# An antibody Fv against quinol monooxygenase YgiN

The Fv covers a patch of bacterial quinol monooxygenase YgiN where a helical stretch leads through a loop into a strand. The surface mixes leucine, valine and proline with polar and charged side chains.

Target sequence: MKSFLFTLAAAFLLMTTAPAAEAPYRHVVLFKFKDSASPEQVQDIEKAFGELATKIDTVKGYEWGINVSPEGLNDGFTHCFFVTFADKAGLEVYLPHAAHQEFVKQLKPLLDKVCVVDYVAK

Starting Fv: VH: QVQLVQSGAEVKKPGASVKVSCKAFGYNFIQYDIHWVRQAPGQGLEWVGWIDPLVPVTRYAQKFQGRVTMTRDTSISTAYMELSRLRSDDTAVYYCARALDPSSDLAWDYWGQGTMVTVSS VL: DIQMTQSPSSVSASVGDRVTIACQASQSGDYVYNWYQQRPGKAPQLLIYKATNLHSGVPSRFSGSGSGTDFTLTINSLQPEDFATYYCQQSNGNSSTFGGGTKLEIK

Computed backbone of the complex, before any changes:
Amino acid sequence: MKSFLFTLAAAFLLMTTAPAAEAPYRHVVLFKFKDSASPEQVQDIEKAFGELATKIDTVKGYEWGINVSPEGLNDGFTHCFFVTFADKAGLEVYLPHAAHQEFVKQLKPLLDKVCVVDYVAK
Amino acid sequence: QVQLVQSGAEVKKPGASVKVSCKAFGYNFIQYDIHWVRQAPGQGLEWVGWIDPLVPVTRYAQKFQGRVTMTRDTSISTAYMELSRLRSDDTAVYYCARALDPSSDLAWDYWGQGTMVTVSS
Amino acid sequence: DIQMTQSPSSVSASVGDRVTIACQASQSGDYVYNWYQQRPGKAPQLLIYKATNLHSGVPSRFSGSGSGTDFTLTINSLQPEDFATYYCQQSNGNSSTFGGGTKLEIK
Repeated sequence: MKSFLFTLAAAFLLMTTAPAAEAPYRHVVLFKFKDSASPEQVQDIEKAFGELATKIDTVKGYEWGINVSPEGLNDGFTHCFFVTFADKAGLEVYLPHAAHQEFVKQLKPLLDKVCVVDYVAK
Repeated sequence: QVQLVQSGAEVKKPGASVKVSCKAFGYNFIQYDIHWVRQAPGQGLEWVGWIDPLVPVTRYAQKFQGRVTMTRDTSISTAYMELSRLRSDDTAVYYCARALDPSSDLAWDYWGQGTMVTVSS
Repeated sequence: DIQMTQSPSSVSASVGDRVTIACQASQSGDYVYNWYQQRPGKAPQLLIYKATNLHSGVPSRFSGSGSGTDFTLTINSLQPEDFATYYCQQSNGNSSTFGGGTKLEIK
């Protein structure tokens, strides 16, 4: 007689549906670099930003790319870094994090301007 | 030409708050940290804290934790220092100063003219 | 707490003299040491950064030296405009501490 037990899946499914997943919190960062920044210096920043995703546990998603928009509406921004957190608390851990502060020190001498858009996914 | 211009003198009663402004000219405001230093009459220099206007990130001297808030408005290249629950021993000239190097906090090459804050009943 | 002990607290000297101001940190470490001049009624001005480097526009009669915890500002051939208070500073990027100051009076 060995049949106690495989209704556990139903209980587990009920537990997995109780908390609604919060909509992701997106932290979108655009950079324009100084004309004096070398390609190697810019590549170092690209690499360092990607490393933040592995150093800061609240980062749940990360991608980046070069702005290739043809419309002439980009105000000279060349780089987009798209960071995803589970919620706003994730950003609040990210911003003061020591790894982020080290990245910012590396970034600042090369940066001409920045634009940041933070939103909750709809 | 690099210049930091501070708000005018203030007279406050104990328990009040004061907010001092520091407007930056002649450089890229987001690239350099702004430090705040005070000097009581006849006394030496005392570091209050700093703000990295890019993020922003702030650090405060332990003595001022819980009473000071440093902010900025990048659209007008202005840093602010607000000190709350003022006491008579907060009477001082308050200076803003720019970090020499965007990549580190070595030394400070440009200073504002100072803002006298007087706390008296 | 990091402390910066600066000596003397005041000095009286004549034009043309050599003046030496000492500063001692309570701890060693990865710190940067700087010197500032403050004339009466004015904001401080940077003289020396990283212990030995003259800031742009500072006359060559100013020099800085030292290592570890002991640092010195020297003024060779004192001039009337050097009448001021001088401060040493220790910084590590997280915090900063000033010495108590040295008032230089010209006789």

Structures and effects on binding are all computed rather than measured, with each outcome reflecting how a structure prediction model judges the interface. Numbering is sequential along each chain and follows no antibody scheme. Each round mutates the template, the best design so far.

At the start, heavy-chain D33 and D52 form salt bridges with target K108, while heavy-chain L54, V55, P102 and S103 rest against this lysine or the surface around it.

## 1. L54I/S103Y

With heavy-chain L54I/S103Y, predicted affinity falls sharply. In the template, heavy-chain L54 lies against target K108 and L111, and heavy-chain S103 against target P109. The variant cannot be placed reliably, so contacts do not reveal whether isoleucine's branching or tyrosine's bulk is responsible.

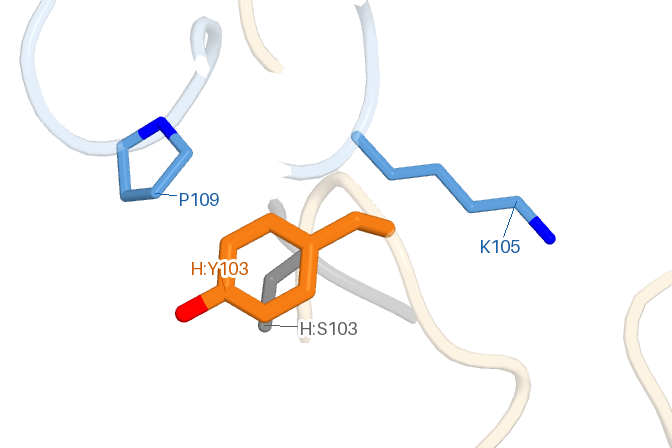
Heavy-chain S103Y, overlaid on the template's pose, is shown near target K105 and P109, with the old side chain gray, the new one orange and target residues blue. Dashes in these pictures mark polar contacts in a single prediction; the description keeps to bonds found in a majority of the models.

## 2. D52G/S103I

Heavy-chain D52G/S103I is expected to reduce affinity. Glycine removes a carboxylate that pairs with target K108, and isoleucine adds bulk beside target P109. Either could cost binding, but the variant's position is too uncertain to tell.

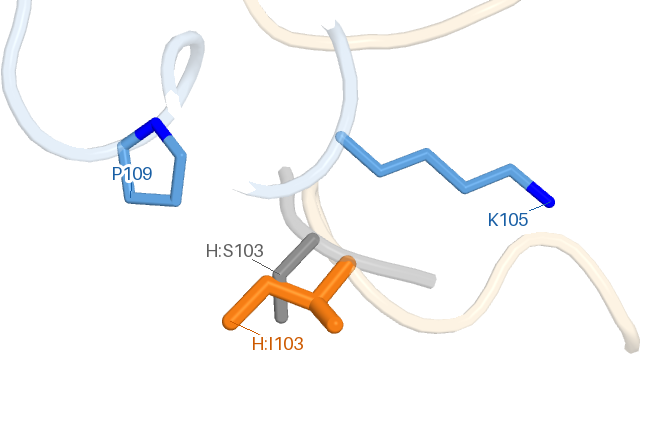
Heavy-chain S103I is shown with target K105 and P109.

## 3. I30T/D52Q

Predicted affinity falls steeply with heavy-chain I30T/D52Q. Heavy-chain I30 only grazes target K108, L111 and V114, whereas heavy-chain D52 makes a salt bridge that neutral glutamine cannot. The lost charge is a plausible cause, though no dependable pose emerges.

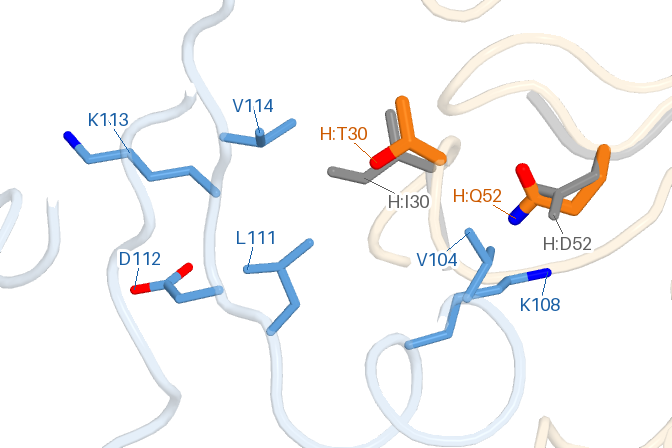
Heavy-chain I30T/D52Q is overlaid on the template's pose near target K108, L111 and V114.

## 4. V55M/S103Y

Heavy-chain V55M/S103Y lowers predicted affinity. Heavy-chain V55 nestles against target L95, H100 and V104. Both replacements are larger and might crowd the interface, but the model settles on no clear arrangement. The starting Fv remains the template.

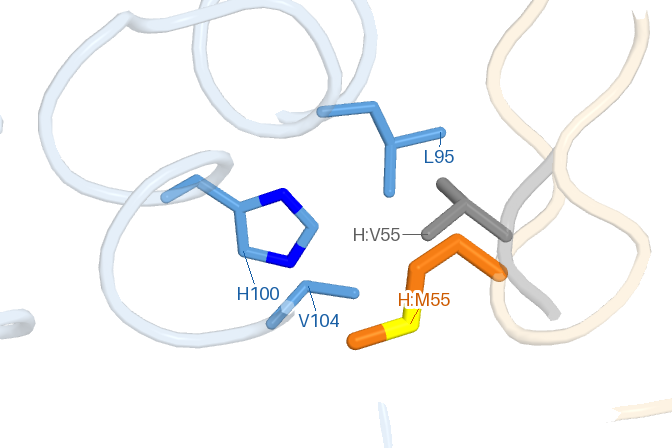
Heavy-chain V55M is shown with target L95, H100 and V104.

## 5. Q31L/D33N

With heavy-chain Q31L/D33N, predicted affinity rises sharply. In CDR-H1, Q31 hydrogen-bonds to target K108 and L111; leucine trades those bonds for nonpolar packing on L111. Heavy-chain N33 holds target K108 through a hydrogen bond in place of the salt bridge.

Leucine against leucine may shed water more cheaply than a polar contact, and heavy-chain D52 may suffice to balance the lysine's charge. The two contributions cannot be separated. This variant becomes the template.

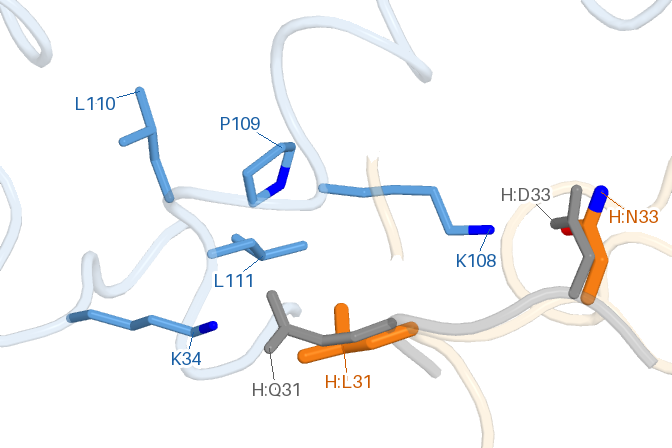
Heavy-chain Q31L/D33N is shown with target K34, K108, P109, L110 and L111.

## 6. Y32I/P102L

Heavy-chain Y32I/P102L is expected to reduce affinity. Heavy-chain position 32 only brushes target K108 before and after. In CDR-H3, the template's P102 rests on target K108, while leucine meets target P109 instead. Losing proline's rigidity or its cover over the lysine may matter.

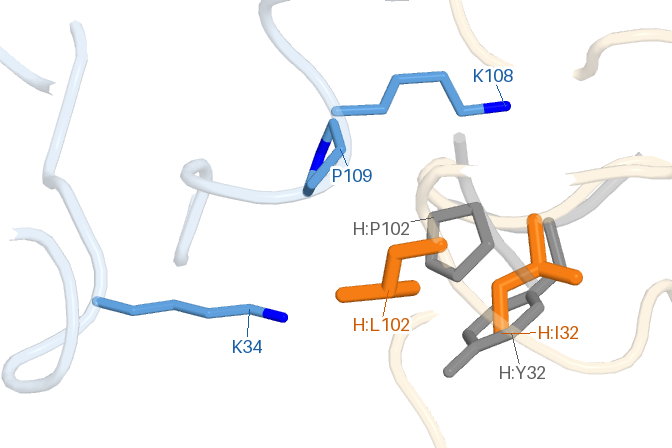
Heavy-chain Y32I/P102L appears beside target K34, K108 and P109.

## 7. L31I/Y32S

Predicted affinity falls with heavy-chain L31I/Y32S. Heavy-chain I31 makes a backbone hydrogen bond to target K108 but lacks leucine's packing on target L111. Serine, like the tyrosine it replaces, hardly reaches K108. The lost packing may be the cost, or the ring may help support the loop.

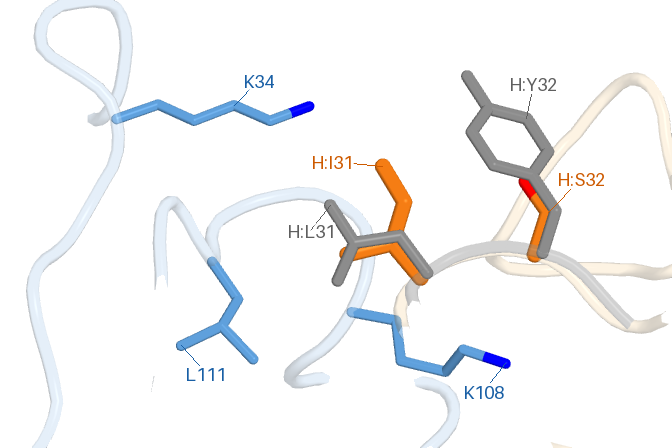
Heavy-chain L31I/Y32S is shown with target K34, K108 and L111.

## 8. V55W/V57N

Heavy-chain V55W/V57N lowers predicted affinity. Tryptophan keeps valine's contacts with target L95, H100 and V104 and adds H27. Heavy-chain V57 only skims target Q101, whereas asparagine lies against target L95 and hydrogen-bonds to its backbone. Heavy-chain L54 also reaches target V114. These added contacts do not explain the decline.

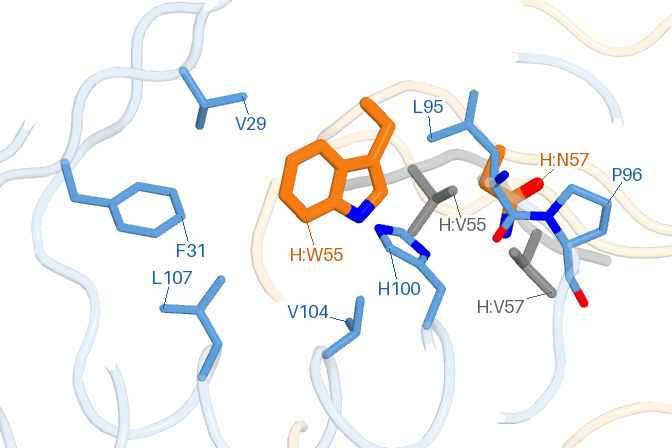
Heavy-chain V55W/V57N appears among target residues including L95, P96, H100 and V104.

## 9. V57L

Heavy-chain V57L is expected to enhance affinity. Where valine scarcely meets target Q101, leucine sits against both P96 and Q101. Its extra carbon probably lets this CDR-H2 side chain span a gap to the proline ring and glutamine's aliphatic stem. The mutation acts alone here and joins the template.

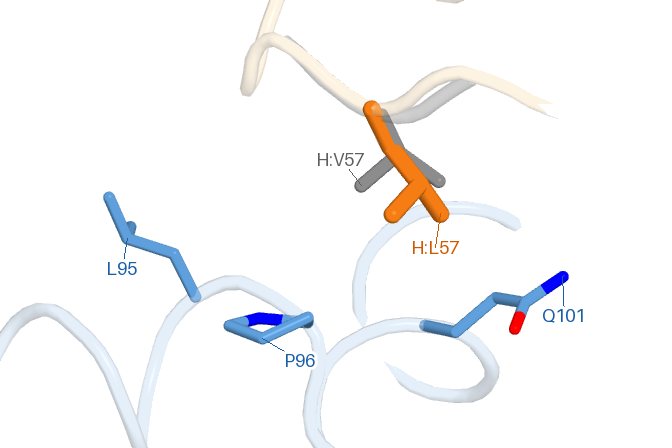
Heavy-chain V57L is shown with target L95, P96 and Q101.

## 10. D52S/L54V

Heavy-chain D52S/L54V brings a large fall in predicted affinity. Both template residues engage target K108, the aspartate by charge and the leucine by packing. Neutral serine and shorter valine would plausibly loosen both holds, although the variant has no trustworthy pose.

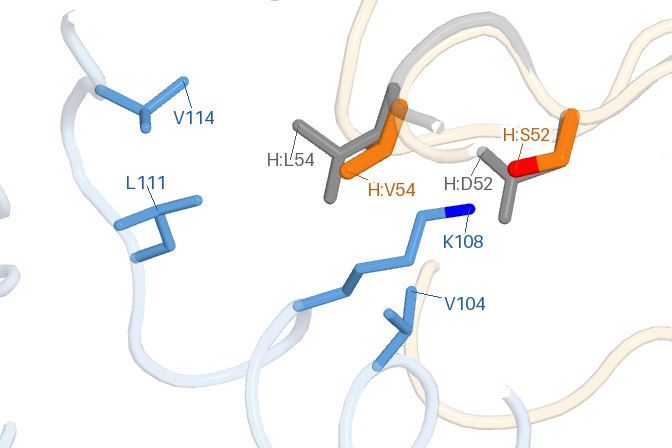
Heavy-chain D52S/L54V is overlaid on the template's pose near target V104, K108, L111 and V114.

## 11. L54F/V55I

Predicted affinity rises with heavy-chain L54F/V55I. The template's L54 leans on target K108, while phenylalanine spreads across target V104, K108, L111 and V114. Heavy-chain I55 retains target L95 and V104 and exchanges H100 for Q101.

A broad ring seems suited to this hydrophobic patch, which includes the lysine's hydrocarbon stem, but neither mutation is tested alone. Both enter the template.

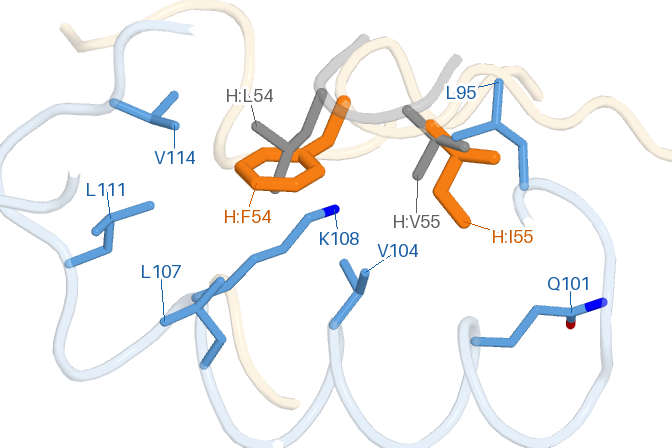
Heavy-chain L54F/V55I appears with target residues including L95, Q101, V104, K108, L111 and V114.

## 12. N33E/I55M

Heavy-chain N33E/I55M is expected to reduce affinity greatly. Glutamate loses asparagine's hydrogen bond to target K108 and finds no lasting partner, perhaps because it is too long for the site. Methionine touches target H100 and V104 but gives up L95 and Q101. Either loss could contribute.

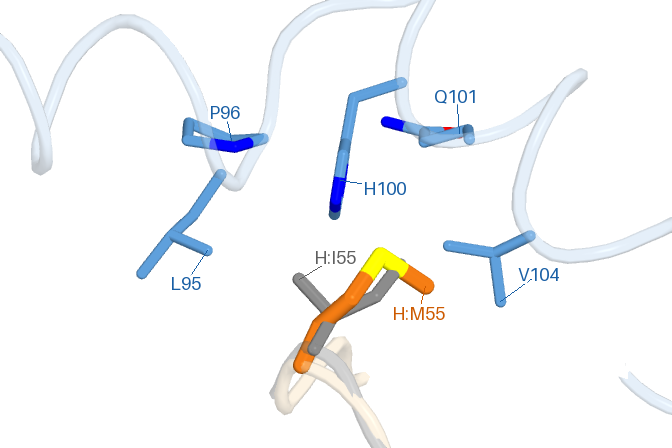
Heavy-chain I55M is shown with target L95, P96, H100, Q101 and V104.

## 13. D52E/P102D

With heavy-chain D52E/P102D, predicted affinity falls. Glutamate preserves the salt bridge to target K108, but heavy-chain N33 loses its hydrogen bond to that lysine. Heavy-chain D102 abandons proline's packing on target K108 and P109 and makes no stable contact. Opposite charge alone is apparently not enough around this lysine.

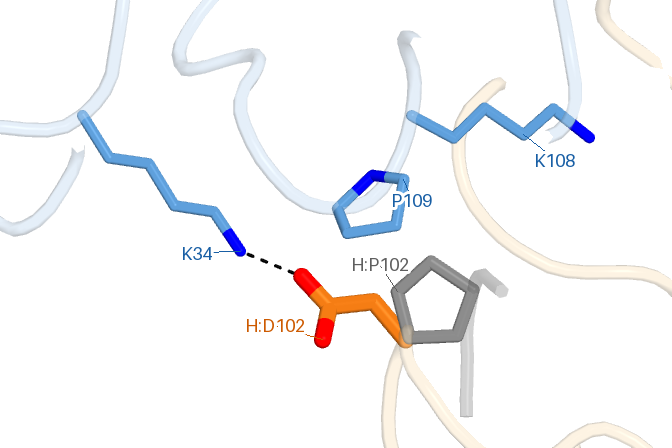
Heavy-chain P102D appears beside target K34, K108 and P109.

## 14. L31W/F54V

Predicted affinity falls steeply with heavy-chain L31W/F54V. Tryptophan may be too bulky where leucine meets target L111, and valine is probably too small to cover target V104, K108, L111 and V114 as phenylalanine does. With no reliable placement, both explanations remain tentative.

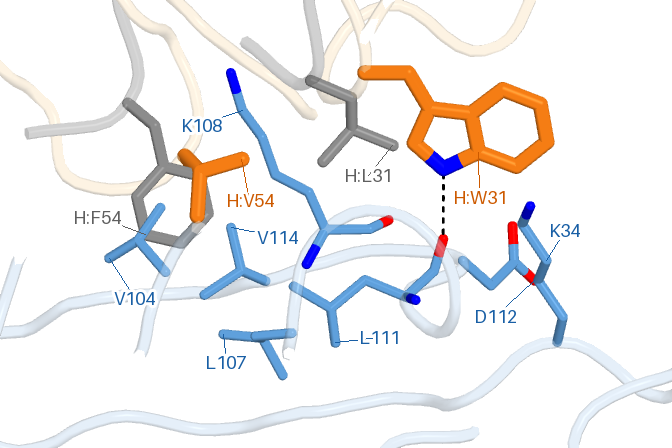
Heavy-chain L31W/F54V is shown with target residues including V104, K108, L111 and V114.

## The resulting design

The best design is the round 11 template, carrying heavy-chain Q31L/D33N/L54F/V55I/V57L and an unchanged light-chain sequence. Its interface is modelled with confidence, and its predicted affinity is far above that of the start.

Final Fv: VH: QVQLVQSGAEVKKPGASVKVSCKAFGYNFILYNIHWVRQAPGQGLEWVGWIDPFIPLTRYAQKFQGRVTMTRDTSISTAYMELSRLRSDDTAVYYCARALDPSSDLAWDYWGQGTMVTVSS VL: DIQMTQSPSSVSASVGDRVTIACQASQSGDYVYNWYQQRPGKAPQLLIYKATNLHSGVPSRFSGSGSGTDFTLTINSLQPEDFATYYCQQSNGNSSTFGGGTKLEIK

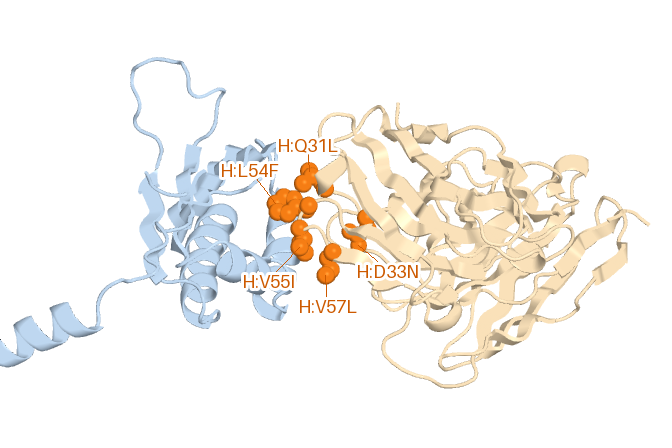
The whole final complex shows the target in pale blue and the Fv in pale orange, with side chains that differ from the start as orange spheres.

## What this target wants

The predictions favor a binder that surrounds target K108, with heavy-chain D52 supplying the charge, N33 a hydrogen bond and P102 a compact nonpolar cover. Around this center they favor hydrophobic side chains of fitting size: heavy-chain L31 on target L111, aromatic F54 across target V104, K108, L111 and V114, branched I55 on target L95, Q101 and V104, and L57 reaching target P96 and Q101. Heavy-chain N28 hydrogen-bonds to the backbone of target D112, and small heavy-chain S103 lies on target P109.

The predictions disfavor variants that replace heavy-chain D52, Y32 or P102, or that enlarge S103. The same holds for isoleucine or tryptophan at heavy-chain position 31, glutamate at 33, valine or isoleucine at 54, and methionine or tryptophan at 55. Only V57L is tested alone, so the other preferences are inferred from paired mutations.